A minibinder for the ribosomal silencing factor RsfS

The target is the ribosomal silencing factor RsfS from Natranaerobius.

Target sequence: MQDSLQLAKNIAKKLDDKKGKDIVLLKVKDITLIADYFVIVTGTSTTHIQSLAENLISSLKEEDDFSPLHKEGLAEGNWILLDYDSVLVHIFLEDTREFYNLERLWGEAEEITL

Starting binder sequence: MSVEEVPKRLRRIIVEEIKEAGLEDDYREILTQVAPVGSPEDLRDRKAAEPIVAEFRRLGFNRAADELEAVINQ

Backbone model:
Amino acid sequence: MQDSLQLAKNIAKKLDDKKGKDIVLLKVKDITLIADYFVIVTGTSTTHIQSLAENLISSLKEEDDFSPLHKEGLAEGNWILLDYDSVLVHIFLEDTREFYNLERLWGEAEEITL
Amino acid sequence: MSVEEVPKRLRRIIVEEIKEAGLEDDYREILTQVAPVGSPEDLRDRKAAEPIVAEFRRLGFNRAADELEAVINQ
Repeated sequence: MQDSLQLAKNIAKKLDDKKGKDIVLLKVKDITLIADYFVIVTGTSTTHIQSLAENLISSLKEEDDFSPLHKEGLAEGNWILLDYDSVLVHIFLEDTREFYNLERLWGEAEEITL
Repeated sequence: MSVEEVPKRLRRIIVEEIKEAGLEDDYREILTQVAPVGSPEDLRDRKAAEPIVAEFRRLGFNRAADELEAVINQ
């Protein structure tokens, strides 16, 4: 079992490997009960963010036998959520990321340097 | 009796309540809105936890509220 920080960093690395943009890792474990970390990334198109999600799911399944508890937004391709229990992965189109602005909403969270 | 940590148990109850209510298409918004309710540290202090119980009830998470009430009244 991978600790939640190492899981979040592993996820960020995999998204970066697939050209995810503006990757932000937020430590939320001391300010909410629903997760330890958010990983937030921007893709360039609906197809790109769908590919980021699909590649991440396949990679974690193959390497760690770990599937997300919940997946949302794959078909719409605006905001994809992958729930890895202690880590919530948010994959956005740029305009959608700006609209929801989770970094401002969670402004008290420490940003972990990658 | 094997018991997972209170924060993880509450989270799982909330997820179950979302699914039972048929709100899976709103899951990502609900989780990010519930997150401002309180921290794991607040669950260890009755005064800090009581407002969280009230917020769970306001949001319709009555099973999560019941569970937290049971924990803080032990």

All structures and effects on binding described here come from computation rather than experiment.

The first trial makes the edit R11W in the binder's first helix. Arg11 forms salt bridges with the target's Asp83 and Asp85, and both packs against Ile34 and hydrogen-bonds to its backbone. The result is a large predicted loss, so the starting design remains the current lead. The variant cannot be placed reliably on the target. A bulky, neutral indole is probably a poor replacement for a flexible cation beside two carboxylates.

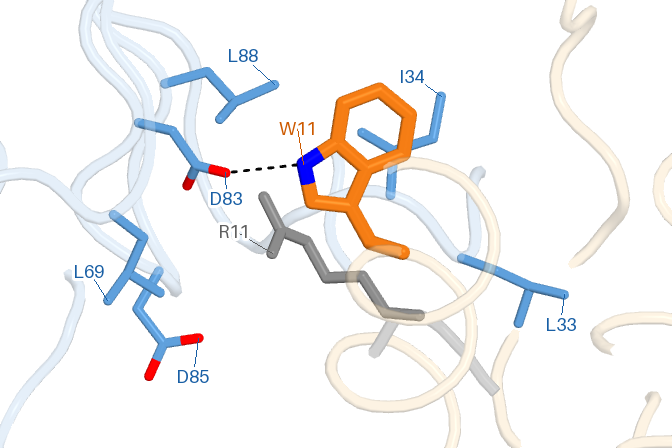
R11W near the target's Ile34, Asp83 and Asp85, with the old side chain gray, the new one orange and target residues blue. Only one of the repeated predictions is pictured each time, with dashes for its possible hydrogen bonds; a bond that most other predictions lack is treated as absent in the text.

The second trial combines R28L and P40L. Arg28, in the second helix, lies against the target's Trp79 and Leu81, pairs with Glu72 and hydrogen-bonds to the Trp79 backbone. Pro40, in the third helix, rests on the target's Thr32 and Leu33. A predicted loss follows, with no dependable binding arrangement. Leucine cannot supply arginine's polar contacts, but either edit could be responsible.

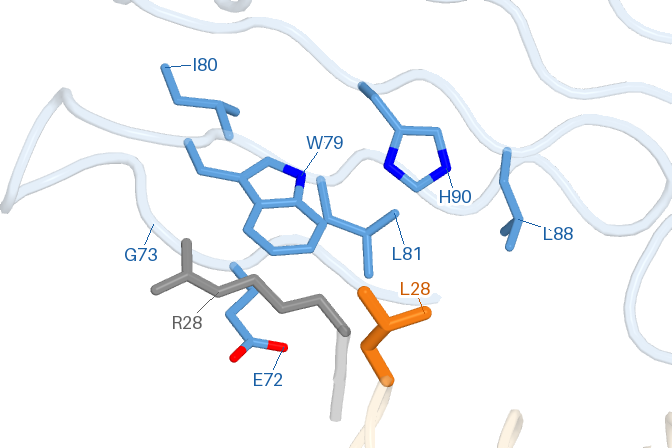
R28L beside the target's Glu72, Trp79 and Leu81.

Next come D26N, at a loop residue that only grazes the target's Glu72, and P40R, which replaces the proline resting on Thr32 and Leu33. Predicted binding is essentially unchanged, and neither edit is kept. Arg40 reaches the target's Asp36 and the backbone of Lys29, while the binder's Pro36 and Ser39 lose their packing. New polar contacts may simply offset those given up.

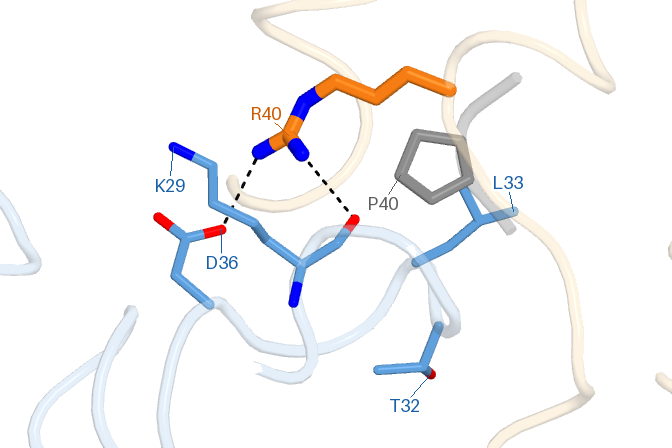
P40R among the target's Lys29, Thr32, Leu33 and Asp36.

K19L and D25R alter two peripheral residues: Lys19, in the first helix, brushes the target's Leu69, and Asp25, in the following loop, brushes Glu72. The pair brings a predicted loss. The variant's position on the target becomes uncertain, which such light contacts do not explain.

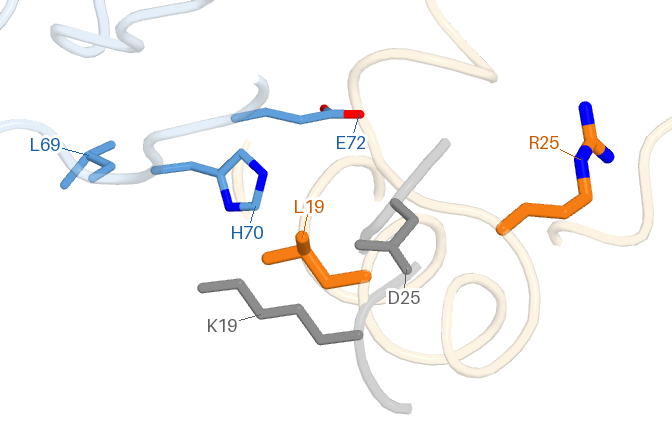
K19L and D25R, laid onto the earlier design's pose, near the target's Leu69, His70 and Glu72.

The following trial joins R11K, at the arginine bridging the target's Asp83 and Asp85, with L31F, at a second-helix leucine packed on Ile34. This yields a predicted gain, and the variant becomes the current lead. Lys11 retains the Asp83 salt bridge and hydrogen-bonds to the backbones of Ile34 and Asp85, while Phe31 stays on Ile34. The binder's Arg12 now pairs with Asp85, and its Glu24 backbone bonds to His70. Sharing the acidic patch between neighboring cations may help, though neither edit is tested alone.

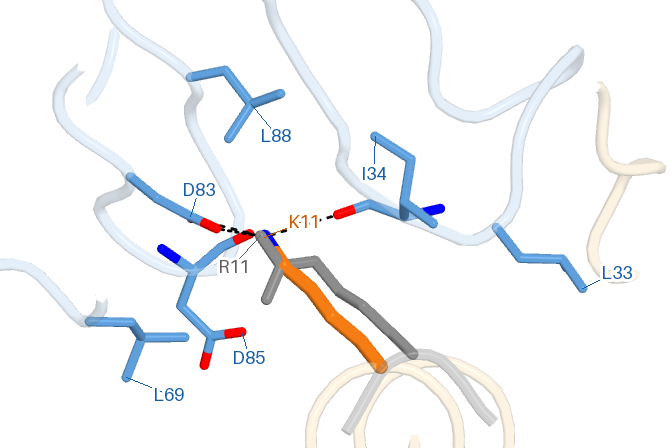
R11K with the target's Ile34, Asp83 and Asp85.

R12F replaces that neighboring arginine, which lies on the target's Leu69 as well as pairing with Asp85. On its own, the edit causes a predicted loss. Phe12 finds no lasting partner, and the binder's Glu24 and Pro40 slip from His70 and Leu33, respectively. Despite the nearby leucine, the position seems to need charge and reach more than hydrophobic area.

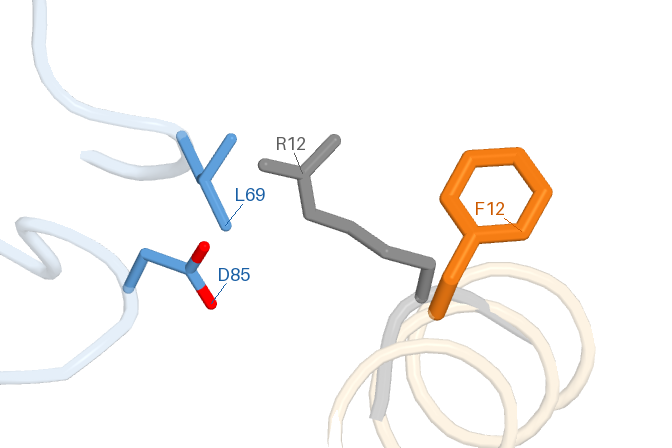
R12F near the target's Leu69 and Asp85.

F31N and P40L together change the phenylalanine on the target's Ile34 and the proline on Leu33. The predicted loss is large, and no convincing complex emerges. A small polar amide would cover isoleucine poorly, a plausible cause, although the proline edit may contribute.

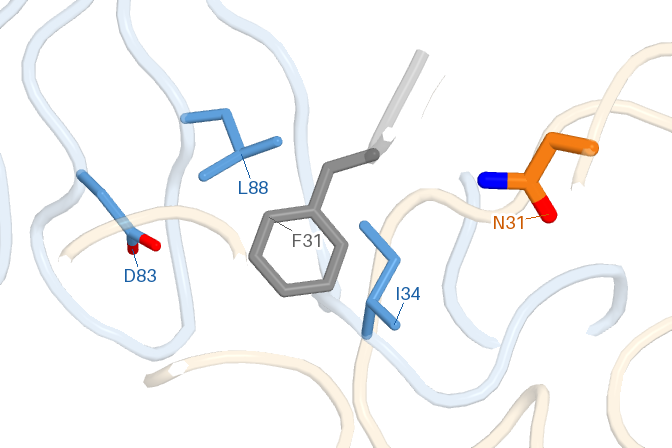
F31N, laid onto the earlier design's pose, beside the target's Ile34, Asp83 and Leu88.

Another trial pairs R12N, removing the arginine that contacts the target's Leu69 and Asp85, with L43E, removing a third-helix leucine that packs on Leu33. Here too there is a large predicted loss, with no trustworthy placement of the binder. Asparagine cannot form a salt bridge, and glutamate brings charge to a hydrophobic contact, so both changes could be costly.

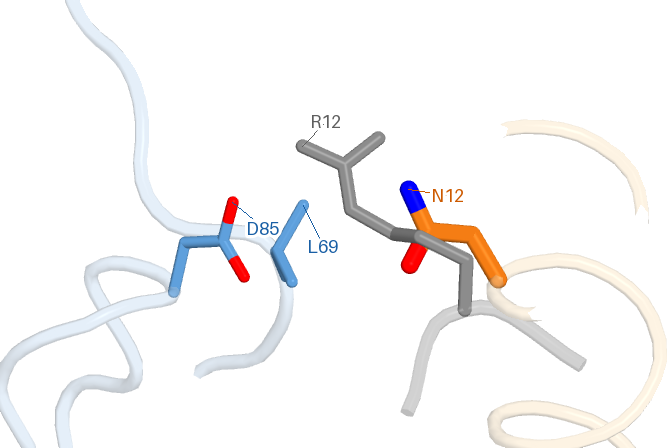
R12N, laid onto the earlier design's pose, near the target's Leu69 and Asp85.

D25P changes the loop aspartate that skims the target's Glu72. It comes with R28K, at the arginine that packs on Trp79 and Leu81 and, in the current lead, pairs with both Glu72 and Glu76. The outcome is a predicted loss. Lys28 preserves the packing and hydrogen bonds but neither salt bridge, Pro25 makes no consistent contact, and the binder shifts on the target. Lysine may lack the necessary reach, or proline may distort the loop.

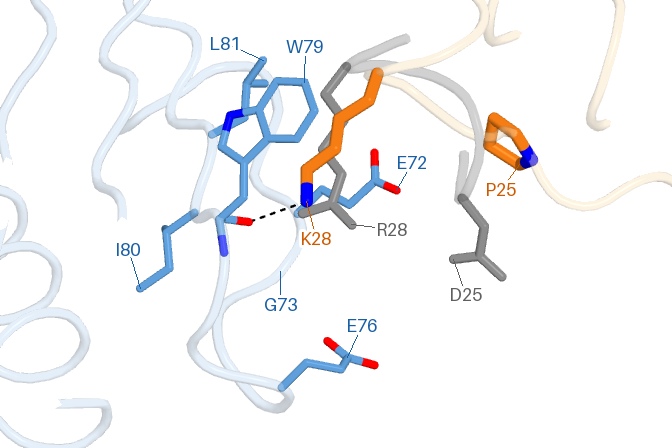
R28K and D25P with the target's Glu72, Glu76, Trp79 and Leu81.

R28A cuts the same well-connected arginine back to a methyl group, alongside D26N at the edge of the target's Glu72. This variant also registers a predicted loss. Ala28 still touches Trp79 and Leu81 and bonds to Glu72 through its backbone, but the salt bridges and the bond to the Trp79 backbone disappear. Asn26 remains marginal, so the missing arginine is the likelier cause.

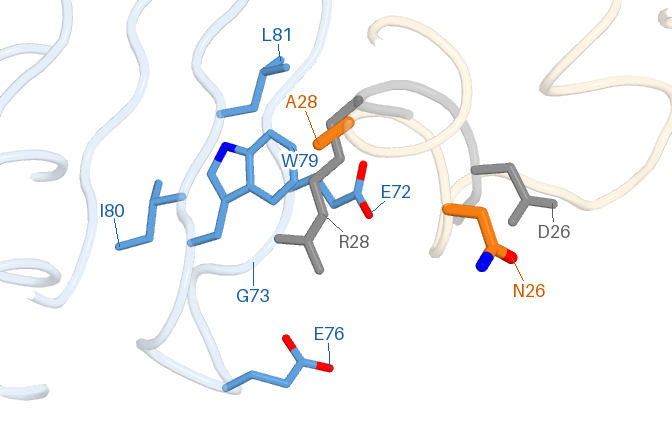
R28A and D26N near the target's Glu72, Glu76, Trp79 and Leu81.

P7A and K8R lie early in the first helix, where Pro7 packs on the target's Leu33 and Lys8 has no regular partner. Together they give a predicted gain, and both enter the current lead. Ala7 only brushes Leu33, but Arg8 hydrogen-bonds to that residue's backbone and forms a salt bridge with Asp36. These contacts may explain the benefit, as may alanine's greater preference for a helix.

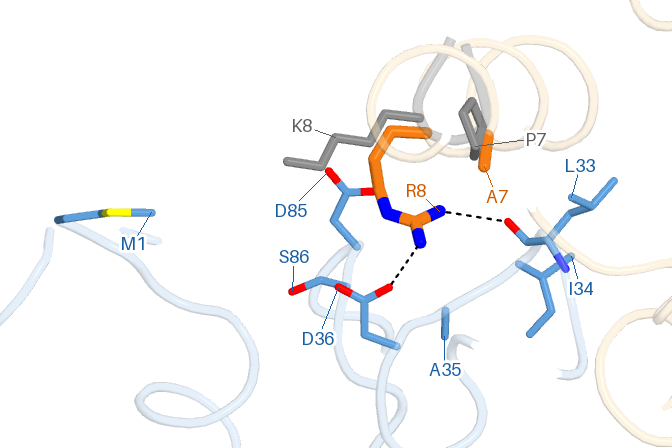
K8R and P7A beside the target's Leu33, Asp36 and Asp85.

The next trial tests V37F, at a second-helix valine in light contact with the target's Thr32, and I52T, at a fourth-helix isoleucine packed on Leu33. The prediction hardly moves, and the current lead stands. Phe37 packs on Ile34 and makes a backbone hydrogen bond with Leu33, whereas Thr52 falls out of steady contact. One hydrophobic contact appears to be traded for another.

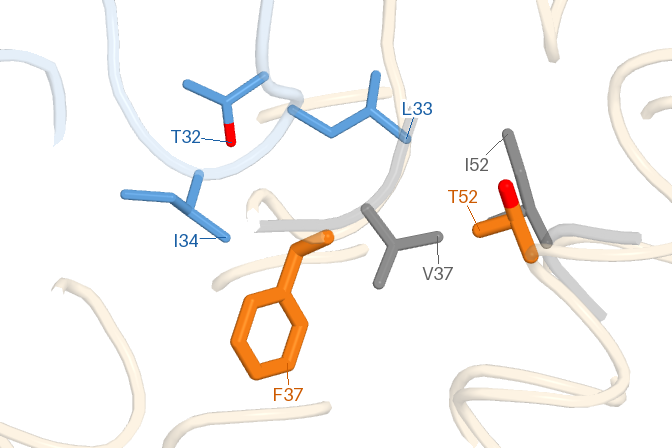
V37F and I52T around the target's Thr32, Leu33 and Ile34.

R8L and R28K replace the arginine that holds the target's Asp36 and Leu33 backbone, and the one that spans Glu72, Trp79 and Leu81. A large predicted loss results, and the complex is no longer well defined. Leucine forfeits the polar contacts at position 8, probably compounding the weakness suspected earlier for Lys28.

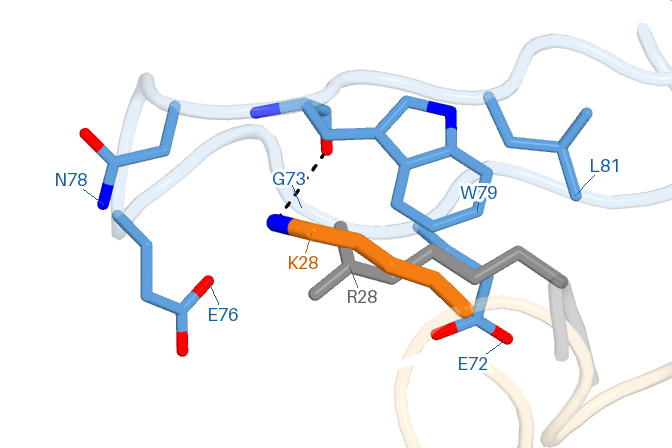
R28K near the target's Glu72, Trp79 and Leu81.

F31L restores the original leucine in place of the phenylalanine on the target's Ile34, while P36Q replaces a second-helix proline that scarcely meets Thr32. The combination earns a predicted gain and becomes the current lead. Leu31 contacts both Ile34 and Leu88, and Gln36 lies against Trp106. Elsewhere, the binder's Lys19 bonds to the Leu69 backbone and its Ala35 backbone to Thr32. A closer hydrophobic fit and a less constrained helix are both possible reasons. Phenylalanine, part of an earlier gain, appears dispensable.

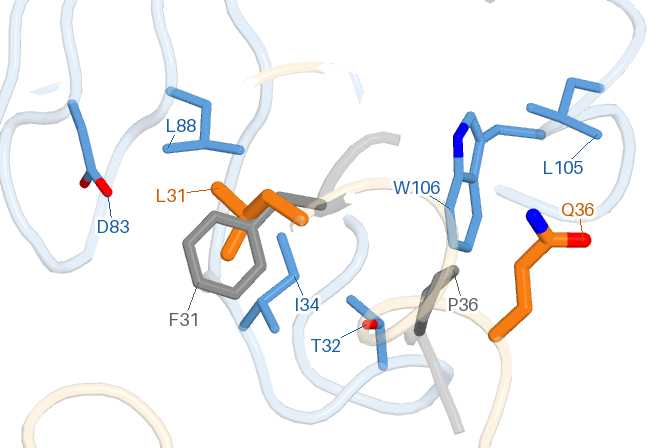
F31L and P36Q among the target's Thr32, Ile34, Leu88 and Trp106.

Y27S and R28L alter adjacent residues of the second helix. Tyr27 packs on the target's His70, Leu81 and Asp83 and hydrogen-bonds to Asp83; Arg28 covers Trp79 and Leu81 and pairs with Glu72 and Glu76. Changing both produces a large predicted loss. Ser27 hydrogen-bonds to His70 and Glu72 but lacks the ring's packing, and Leu28 stays on Trp79 and Leu81 without salt bridges. The binder's Leu31 also leaves Ile34. The smaller side chains probably cannot match the combined packing and polar contacts of the originals.

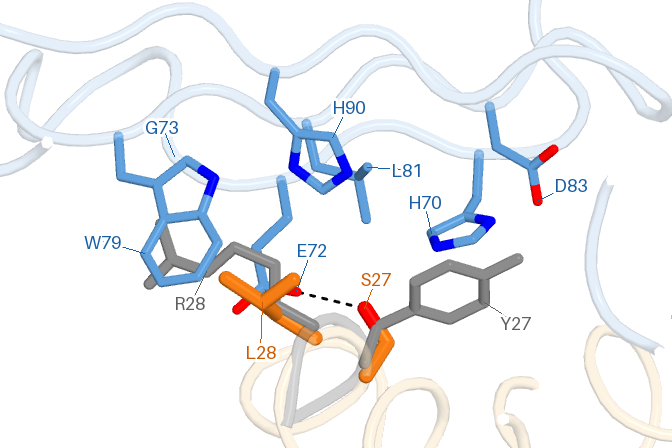
R28L and Y27S facing the target's His70, Glu72, Trp79, Leu81 and Asp83.

E4Y acts alone near the start of the first helix, where Glu4 has no persistent contact with the target. It delivers a predicted gain and is carried into the current lead. Tyr4 packs against the target's Lys29 and hydrogen-bonds to Asp30, which the binder's Pro40 now also touches. Tyrosine seems suited to this edge, offering a ring for lysine's hydrocarbon stem and a hydroxyl for the aspartate.

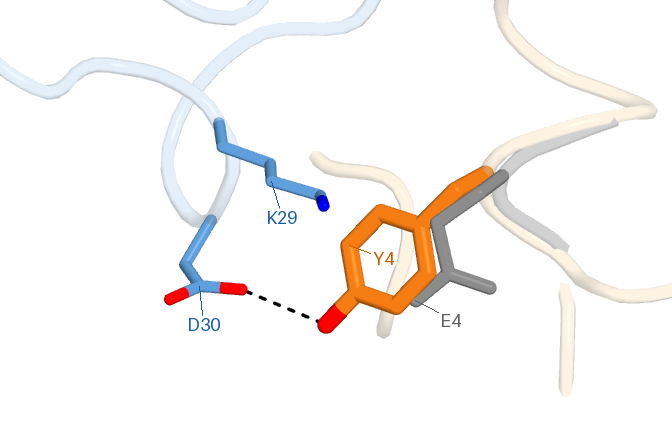
E4Y beside the target's Lys29 and Asp30.

P40L is now tested by itself, replacing the proline seated on the target's Asp30, Thr32 and Leu33. The effect is a predicted loss. Leu40 makes only glancing contacts, the binder's Arg8 loses its salt bridge to Asp36, and its Glu29 approaches the like-charged Glu72. Compact proline probably fits this loop better. Arginine, tolerated here earlier alongside D26N, offered compensating polar contacts that leucine cannot.

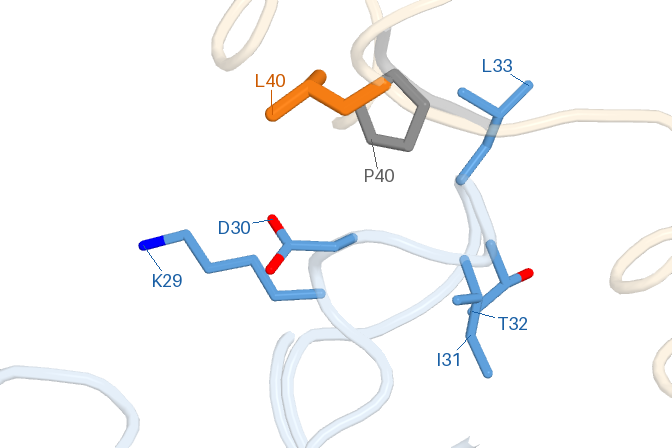
P40L along the target's loop from Lys29 to Leu33.

R8K and K19E come next. Arg8 pairs with the target's Asp36, bonds to the Leu33 backbone and packs on Ala35 and Asp85, while Lys19 bonds to the Leu69 backbone. No appreciable change is predicted, and the edits are not kept. Lys8 merely grazes Met1 and Asp85, and Glu19 grazes Leu69, against which the binder's Arg12 now packs. The contacts do not explain this tolerance, but it suggests that the lost bonds are not essential.

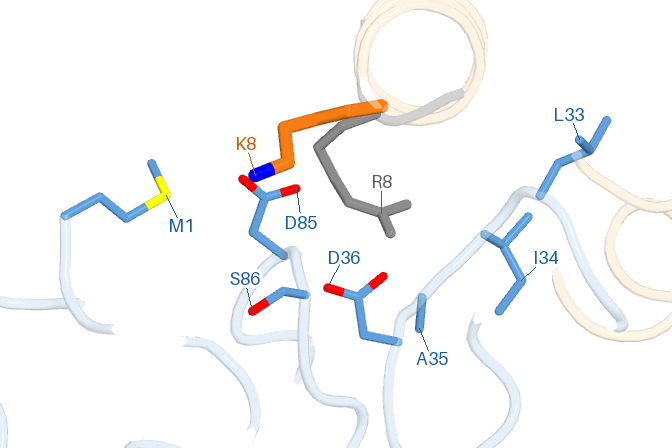
R8K near the target's Met1, Leu33, Asp36 and Asp85.

The best design overall is the one reached with E4Y. It carries E4Y, P7A, K8R, R11K and P36Q, and shows a large predicted gain over the start, with a confidently modelled interface.

Final binder sequence: MSVYEVARRLKRIIVEEIKEAGLEDDYREILTQVAQVGSPEDLRDRKAAEPIVAEFRRLGFNRAADELEAVINQ

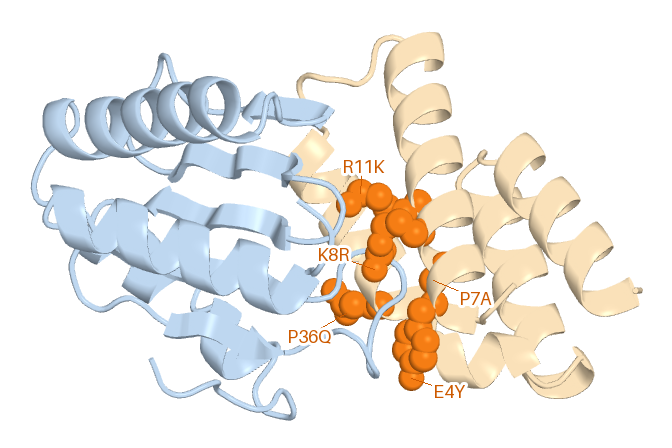
The whole final complex, with the target pale blue, the binder pale orange and side chains that differ from the start as orange spheres.

For this target, the predictions favor a binder that covers hydrophobic surfaces while pairing cations with the surrounding acids. Binder position 11 needs a flexible positive side chain for Asp83 and the Ile34 backbone, with lysine in the best design, and position 12 favors arginine for Asp85. Tyr27 and Arg28 combine packing with polar bonds across the target's His70, Glu72, Trp79, Leu81 and Asp83. Every variant replacing Arg28 gives a predicted loss, although each also carries another edit.

The target's Leu33 and Ile34 appear to want nonpolar partners, supplied by the binder's Leu31, Pro40 and Leu43. At the margins, the predictions support Tyr4 against the target's Lys29 and Asp30 and, less separably, Ala7, a cation at position 8 and Gln36 against Trp106. They argue against aromatic residues at 11 or 12 and leucine at 40, and more tentatively against shortening the side chains at 27 and 28 or placing polar groups at 31 and 43.